# Shaping a nanobody against a DUF2283 protein

The starting design is a 124-residue nanobody that lays its CDR3 loop along a strand of the target, a DUF2283 domain-containing protein from Bacillales. All effects on binding, like the structures themselves, are computed rather than measured.

Target: MRRKFSPVRSDNKIEYEFSGELVKVTYTALTIEENKGFPVTIIETETTDIFDFSKFPNGEAVVSEIETTLSINPFISIKRINDVLELEVINYIEANATEEEKYPKWEEI

Starting nanobody: QVQLQESGGGLVQAGGSLRLSCAASGRTLSDYTMGWFRQAPGKEREFVAAIRWVFDHTYDADSVKGRFAISRDNAKNTVYLQMNSLKPEDTAVYYCAASESGISIPSRRNYDYWGQGTQVTVSS

Here is the predicted structure of the unmutated complex.
């Protein structure tokens, strides 16, 4: 299968575990409360999902219709072309991200 | 077109074990994802475990990982949930479900067929 990251600047976190055509996703939303002269309070809310694409046929999914247990939809595109799965997914990057993080390419995985 | 019947529920003390069965009838289940869900009083139905009928690929919720194991017997058209190290918070009605084409394994809305449920009660 092939994967491409779609970079988005965010303090939130998203983690992917790819195993064949199985994708485990963990999304962590961060809320930071800044108190002048006091410790910063960090609130984390985590959601997970497990996506199995092994039955996904040739074609393109309507990504807005994908059911998920995540609090966000991580998919930009879901396609199978000539039996090859191609996923484009969100990647959160920092303000000082590298050129490779800002301009990702399709990768064989 | 698929009918599912759970069995094997009951009362068990904390730390005990129980095996649930889900017998499938009707259409062939050769390419379904079979799942177990549970619903405690006052709570939403939640994912427990799933297995691909054709492959020995399994999925577990974090809350039951290492304690519960899903398996299948193709000759009997039956899926099992082995529950070990049971805790009072495992008390729920357990449902068997089947999904033809759902991508998100834990999403209950992707499951097309449901059994009637079997009660599991874990006493302290």
């Amino acid at each position: 299968m092939r994967r491409k990251f779609s970079p988005v600047r965010s303090d939130n976190k998203i983690e992917y575990e790819f195993s064949g055509e199985l994708v485990k996703v963990t999304y962590t939303a961060l809320t930071i409360e800044e108190n002048k002269g006091f410790p910063v309070t960090i609130i984390e809310t985590e959601t997970t999902d497990i996506f199995d694409f092994s039955k996904f046929p040739n074609g393109e999914a309507v990504v807005s219709e994908i059911e998920t247990t995540l609090s966000i939809n991580p998919f930009i595109s879901i396609k199978r072309i000539n039996d090859v799965l191609e996923l484009e997914v969100i990647n959160y990057i920092e303000a000082n991200a590298t050129e490779e993080e800002k301009y990702p390419k399709w990768e064989e995985i | 077109q698929v009918q599912l019947q759970e069995s094997g529920g009951g009362l068990v003390q904390a730390g005990g074990s129980l095996r649930l069965s889900c017998a499938a009838s009707g259409r062939t289940l050769s390419d379904y994802t079979m799942g177990w869900f549970r619903q405690a009083p006052g709570k939403e139905r939640e994912f427990v475990a799933a297995i691909r009928w054709v492959f020995d690929h399994t999925y577990d919720a974090d809350s039951v990982k290492g304690r519960f194991a899903i398996s299948r017997d193709n000759a009997k058209n039956t899926v099992y949930l082995q529950m070990n190290s049971l805790k009072p918070e495992d008390t729920a009605v357990y449902y068997c479900a089947a999904s033809e084409s759902g991508i998100s394994i834990p999403s209950r809305r992707n499951y097309d067929y449901w059994g009637q449920g079997t009660q599991v009660t874990v006493s302290s």

Residues are numbered sequentially along each chain, not by an antibody scheme. In CDR3, I103 and I105 pair backbone to backbone with target D52 and I50, while S104 and P106 rest near target D49. From CDR2, R52 and Y59 reach target D52, and D31 of CDR1 meets target K55. Each trial mutates the working design, the best so far, and is compared with it.

## The paired strand and its flanks

Trial 1, I105→D + P106→K, is predicted to bind far worse and yields no reliable pose. Binder I105 normally packs against target D52, and P106 against target D49, I50 and T69. An aspartate beside D52 may be repelled, though either new charge could be responsible.

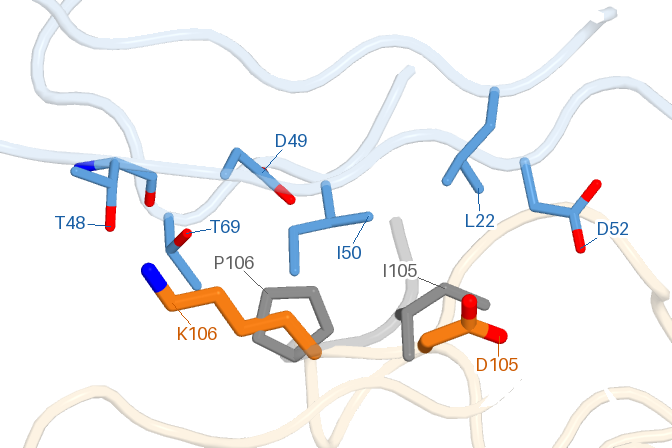
I105→D + P106→K overlaid on the earlier pose near target D49, I50 and D52, with old side chains gray, new ones orange and target residues blue. Only one of the repeated predictions is pictured each time, with dashes for its possible hydrogen bonds; the text follows the consensus of the predictions, so the two can differ.

Trial 2, T33→I + S104→L, scores far below the working design, and its placement is uncertain. T33 in CDR1 only grazes target K55, but S104 hydrogen-bonds to target D49 and packs against F51. Leucine has no hydroxyl to keep that bond.

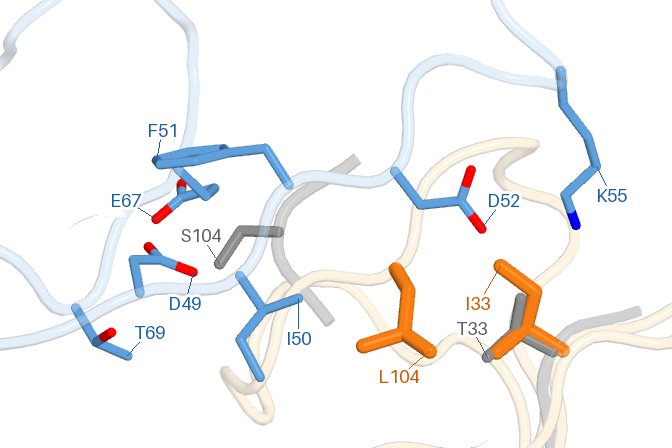
T33→I + S104→L overlaid on the earlier pose, with target D49, F51 and K55.

In trial 3, D31→N + H57→Y is predicted to bind worse. N31 keeps the backbone hydrogen bond to target K55 but loses the packing, while CDR2's Y57 gains contact with target L22. Removing a negative charge near the lysine may outweigh that gain.

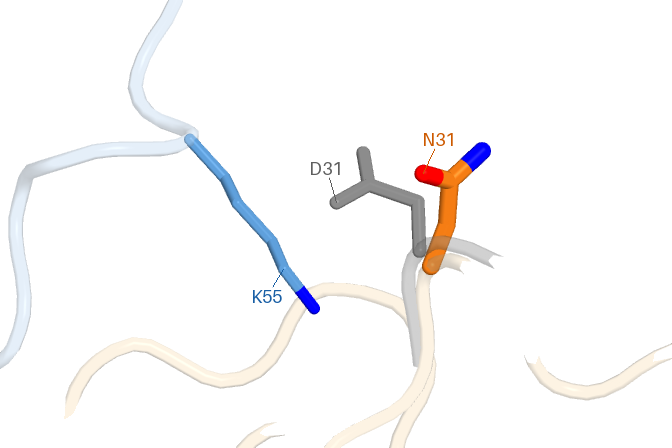
D31→N beside target K55.

Trial 4, H57→F + I105→T, scores far below the working design, with no dependable pose. H57 has no persistent target contact, so suspicion falls on position 105. Threonine keeps isoleucine's branching but puts a smaller, polar group on the paired strand.

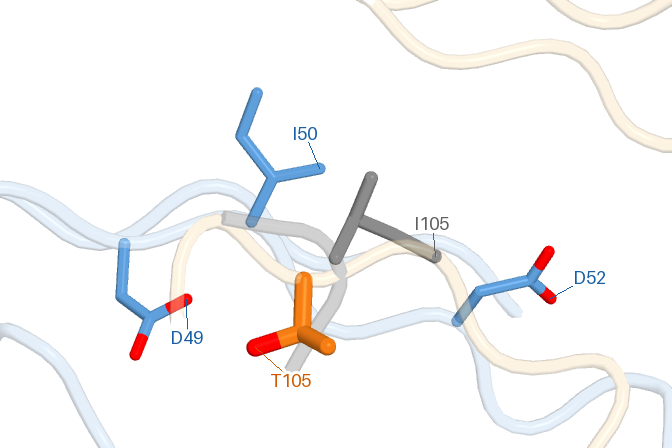
I105→T overlaid on the earlier pose, with target D49, I50 and D52.

With Y59→G + S104→Y, trial 5 is predicted to bind far worse and cannot be placed confidently. Glycine removes the side chain that covers target L22 and I50 and hydrogen-bonds to D52. Tyrosine may also crowd serine's site by target D49 and F51.

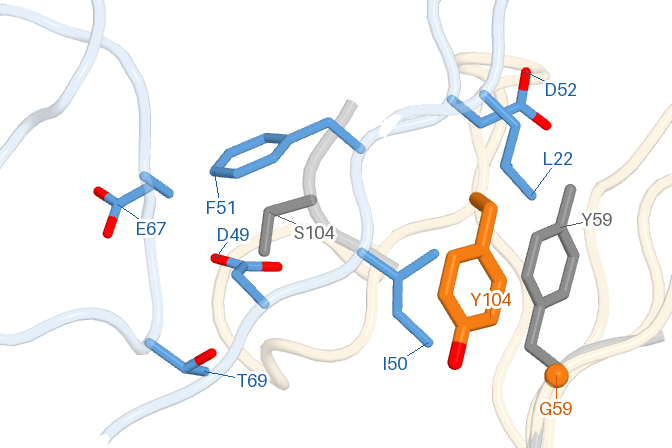
Y59→G + S104→Y overlaid on the earlier pose, with target L22, D49, I50 and F51.

## CDR3 beside the target's phenylalanines

Trial 6, G102→K + I103→R, scores far below the working design and gives no trustworthy pose. G102 makes no lasting contact, but I103 lies against target F51 and F53. This greasy patch probably suits arginine poorly, and replacing glycine may restrict the loop.

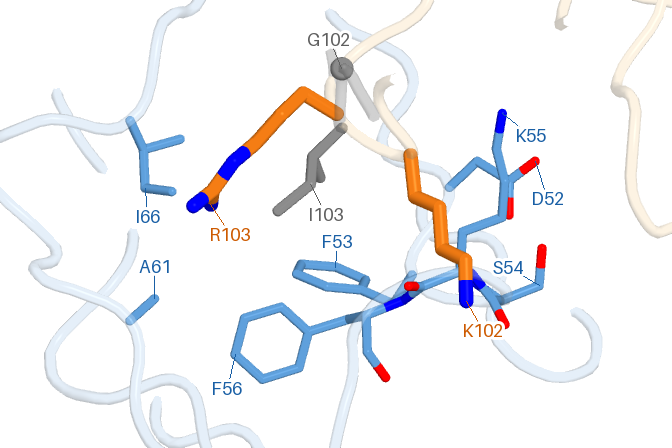
G102→K + I103→R overlaid on the earlier pose, with target D52, F53 and F56.

For trial 7, I103→L + S107→G, predicted binding is far worse. L103 keeps the backbone pairing and target F53 but loses F51, while position 107 remains peripheral. Binder D31 and R52 stop packing against target K55, and R52 gains packing on target L22 and D52. Side-chain shape at 103 may matter, although glycine could also loosen CDR3.

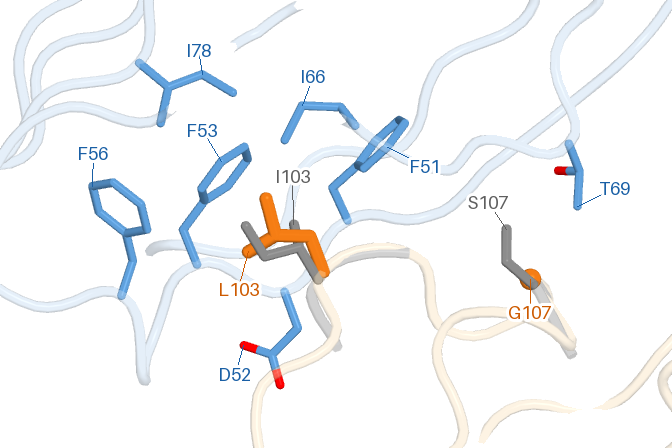
I103→L + S107→G with target F51, F53 and T69.

Trial 8, I103→L + P106→R, also scores far below the working design, with no convincing pose. It alters both the isoleucine on target F51 and F53 and the proline on target D49, I50 and T69. Leucine is common to both trials, which suggests that hydrophobicity alone is insufficient at 103.

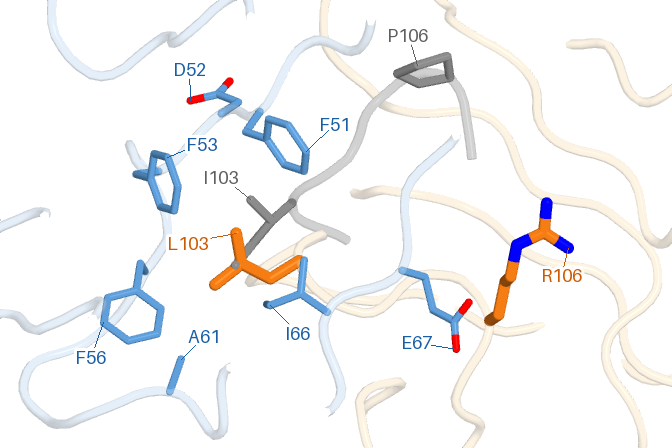
I103→L + P106→R with target F51, F53 and E67.

## Around the target's acidic residues

Trial 9, Y32→D + P106→T, is predicted to bind better and becomes the working design. Proline offers only packing, whereas T106 hydrogen-bonds to target D49 and T69, with a further backbone bond to D49. Binder R109 gains a salt bridge to target E67, though Y59 loses its bond to target D52. Position 32 only brushes target K55 before and after, so threonine is the likelier, but unproven, contributor.

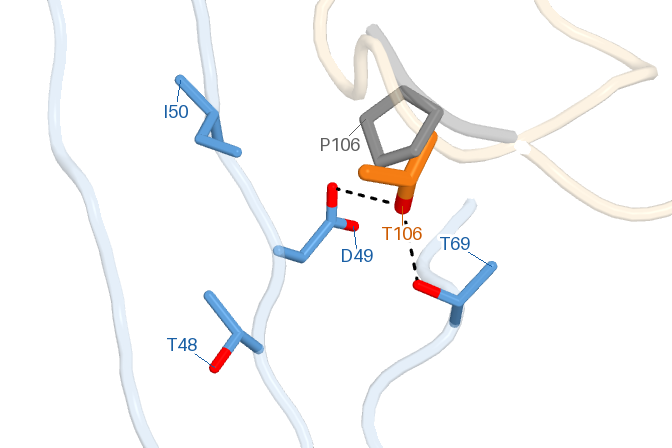
P106→T with target D49, I50 and T69.

Trial 10, R52→I + R109→K, scores above the working design, and both mutations are kept. Binder I52 packs against target L22, giving up arginine's salt bridge to target D52 and hydrogen bond to S54. K109 still touches target E67, without a salt bridge. Exposed ion pairs compete with water, so a hydrophobic contact may be worth more here.

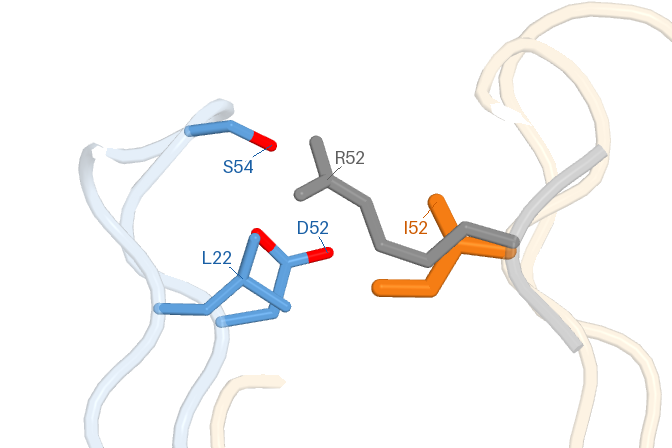
R52→I with target L22, D52 and S54.

In trial 11, I105→V + S107→D is predicted to bind worse. Valine preserves the pairing and packing with target I50. Unlike the lightly touching serine, D107 packs against target E67, T68 and T69 and hydrogen-bonds to the T68 backbone. Its charge sits close to E67, however, and repulsion may cancel those gains.

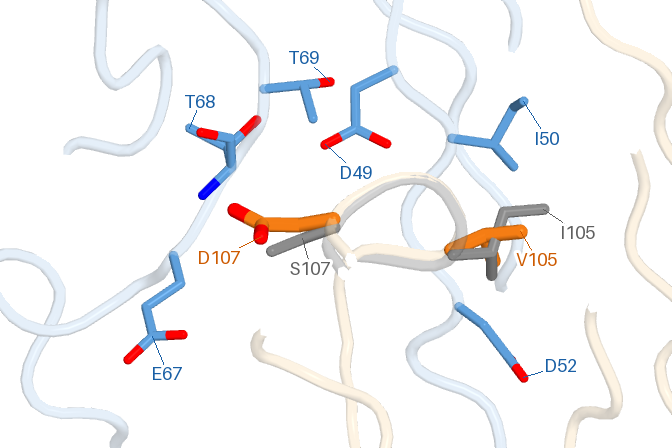
I105→V + S107→D with target I50, E67, T68 and T69.

Trial 12, Y59→T + S107→Y, scores below the working design. Y107 gains a hydrogen bond to target E67 and packs there and on T69, but binder K109 loses E67. T59 keeps target I50 without reaching L22. The new contacts apparently fail to repay the losses.

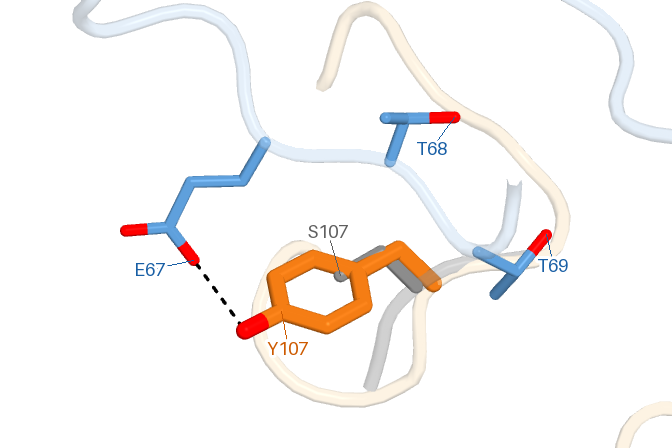
S107→Y with target E67, T68 and T69.

Trial 13, I105→W + T106→Q, is predicted to bind far worse, and its pose is unresolved. Tryptophan may be too bulky for the pairing with target I50, while glutamine removes the hydroxyl suited to target D49 and T69.

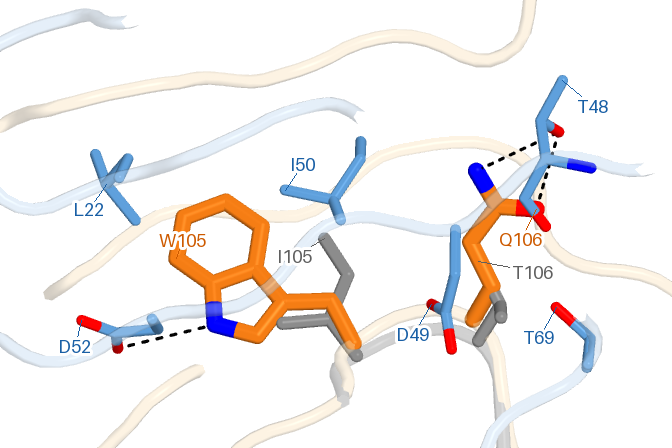
I105→W + T106→Q with target D49, I50, D52 and T69.

## The rim and center of the site

Trial 14, F55→R + N110→S, scores above the working design and replaces it. In CDR2, F55 has no regular contact and R55 only skims target L22 and S54. In CDR3, S110 loses asparagine's faint touch on target E67. These contacts do not explain the gain.

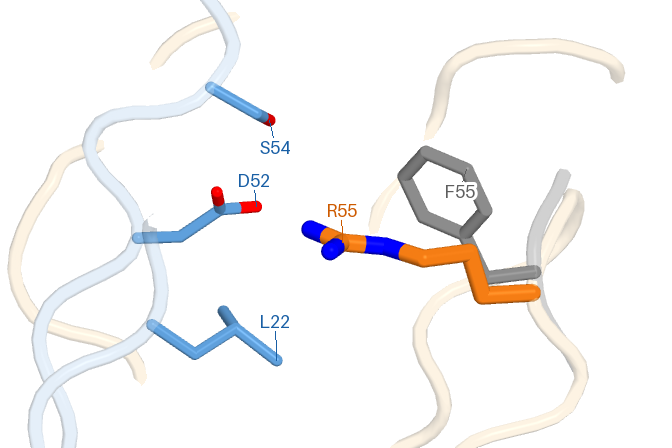
F55→R with target L22, D52 and S54.

For trial 15, S104→L + T106→S, predicted binding is far worse. L104 packs broadly against target D49, F51, E67 and T68, and S106 hydrogen-bonds to the target I50 backbone. Yet the hydrogen bonds from these two positions to target D49 and T69 disappear, and extra packing seems a poor substitute.

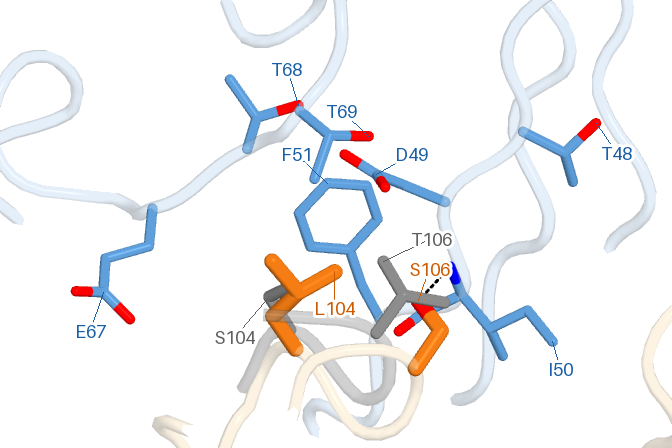
S104→L + T106→S with target D49, I50, F51 and T69.

Trial 16, I52→V + S104→H, scores far below the working design and finds no credible pose. Valine shortens the side chain touching target L22. Histidine can hydrogen-bond but, like leucine and tyrosine, may be too large for serine's place by target D49 and F51.

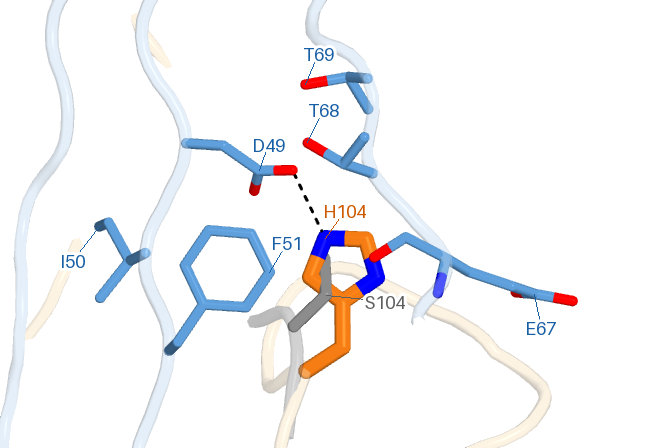
S104→H with target D49, I50 and F51.

Trial 17, T106→Y + K109→H, scores about level with the working design and is not kept. Y106 retains the backbone bond to target D49 and trades threonine's side-chain bonds for packing across target T48, D49, I50 and T69. H109 still touches target E67, and binder S107 gains packing there and on T68. Position 106 can evidently hold a large ring.

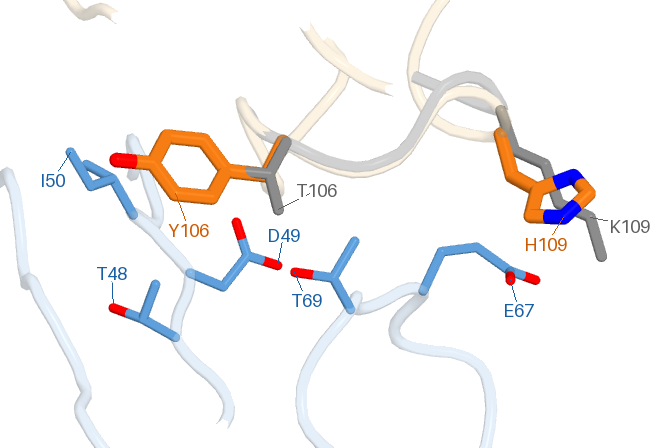
T106→Y + K109→H with target T48, D49, E67 and T69.

## What the target wants

The best design comes from trial 14 and carries Y32→D + R52→I + F55→R + P106→T + R109→K + N110→S. It is predicted to bind far better than the start, with a confidently modelled interface.

Final nanobody: QVQLQESGGGLVQAGGSLRLSCAASGRTLSDDTMGWFRQAPGKEREFVAAIIWVRDHTYDADSVKGRFAISRDNAKNTVYLQMNSLKPEDTAVYYCAASESGISITSRKSYDYWGQGTQVTVSS

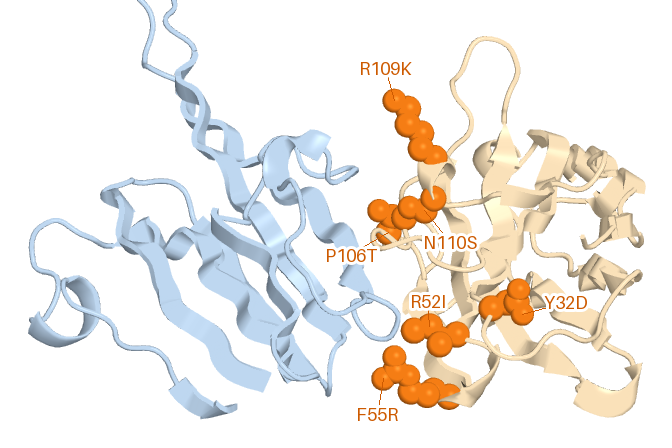
The final complex, with the target pale blue, the binder pale orange and side chains that differ from the start as orange spheres.

The predictions favor a CDR3 that pairs with the target backbone at I50 and D52. They favor isoleucine at binder 103 against target F51 and F53, a small serine at 104 bonding to target D49, and isoleucine at 105 against target I50. At 106, threonine supplies bonds to target D49 and T69, and tyrosine appears tolerable. Around this core, they favor binder I52 on target L22, Y59 on target I50, D31 by target K55 and K109 by target E67.

The changes to avoid are enlarging binder 104, replacing either CDR3 isoleucine, shrinking Y59, placing long basic or amide side chains at 106 and putting an acid beside target E67. Because every trial pairs two mutations, these preferences remain inferences about individual positions.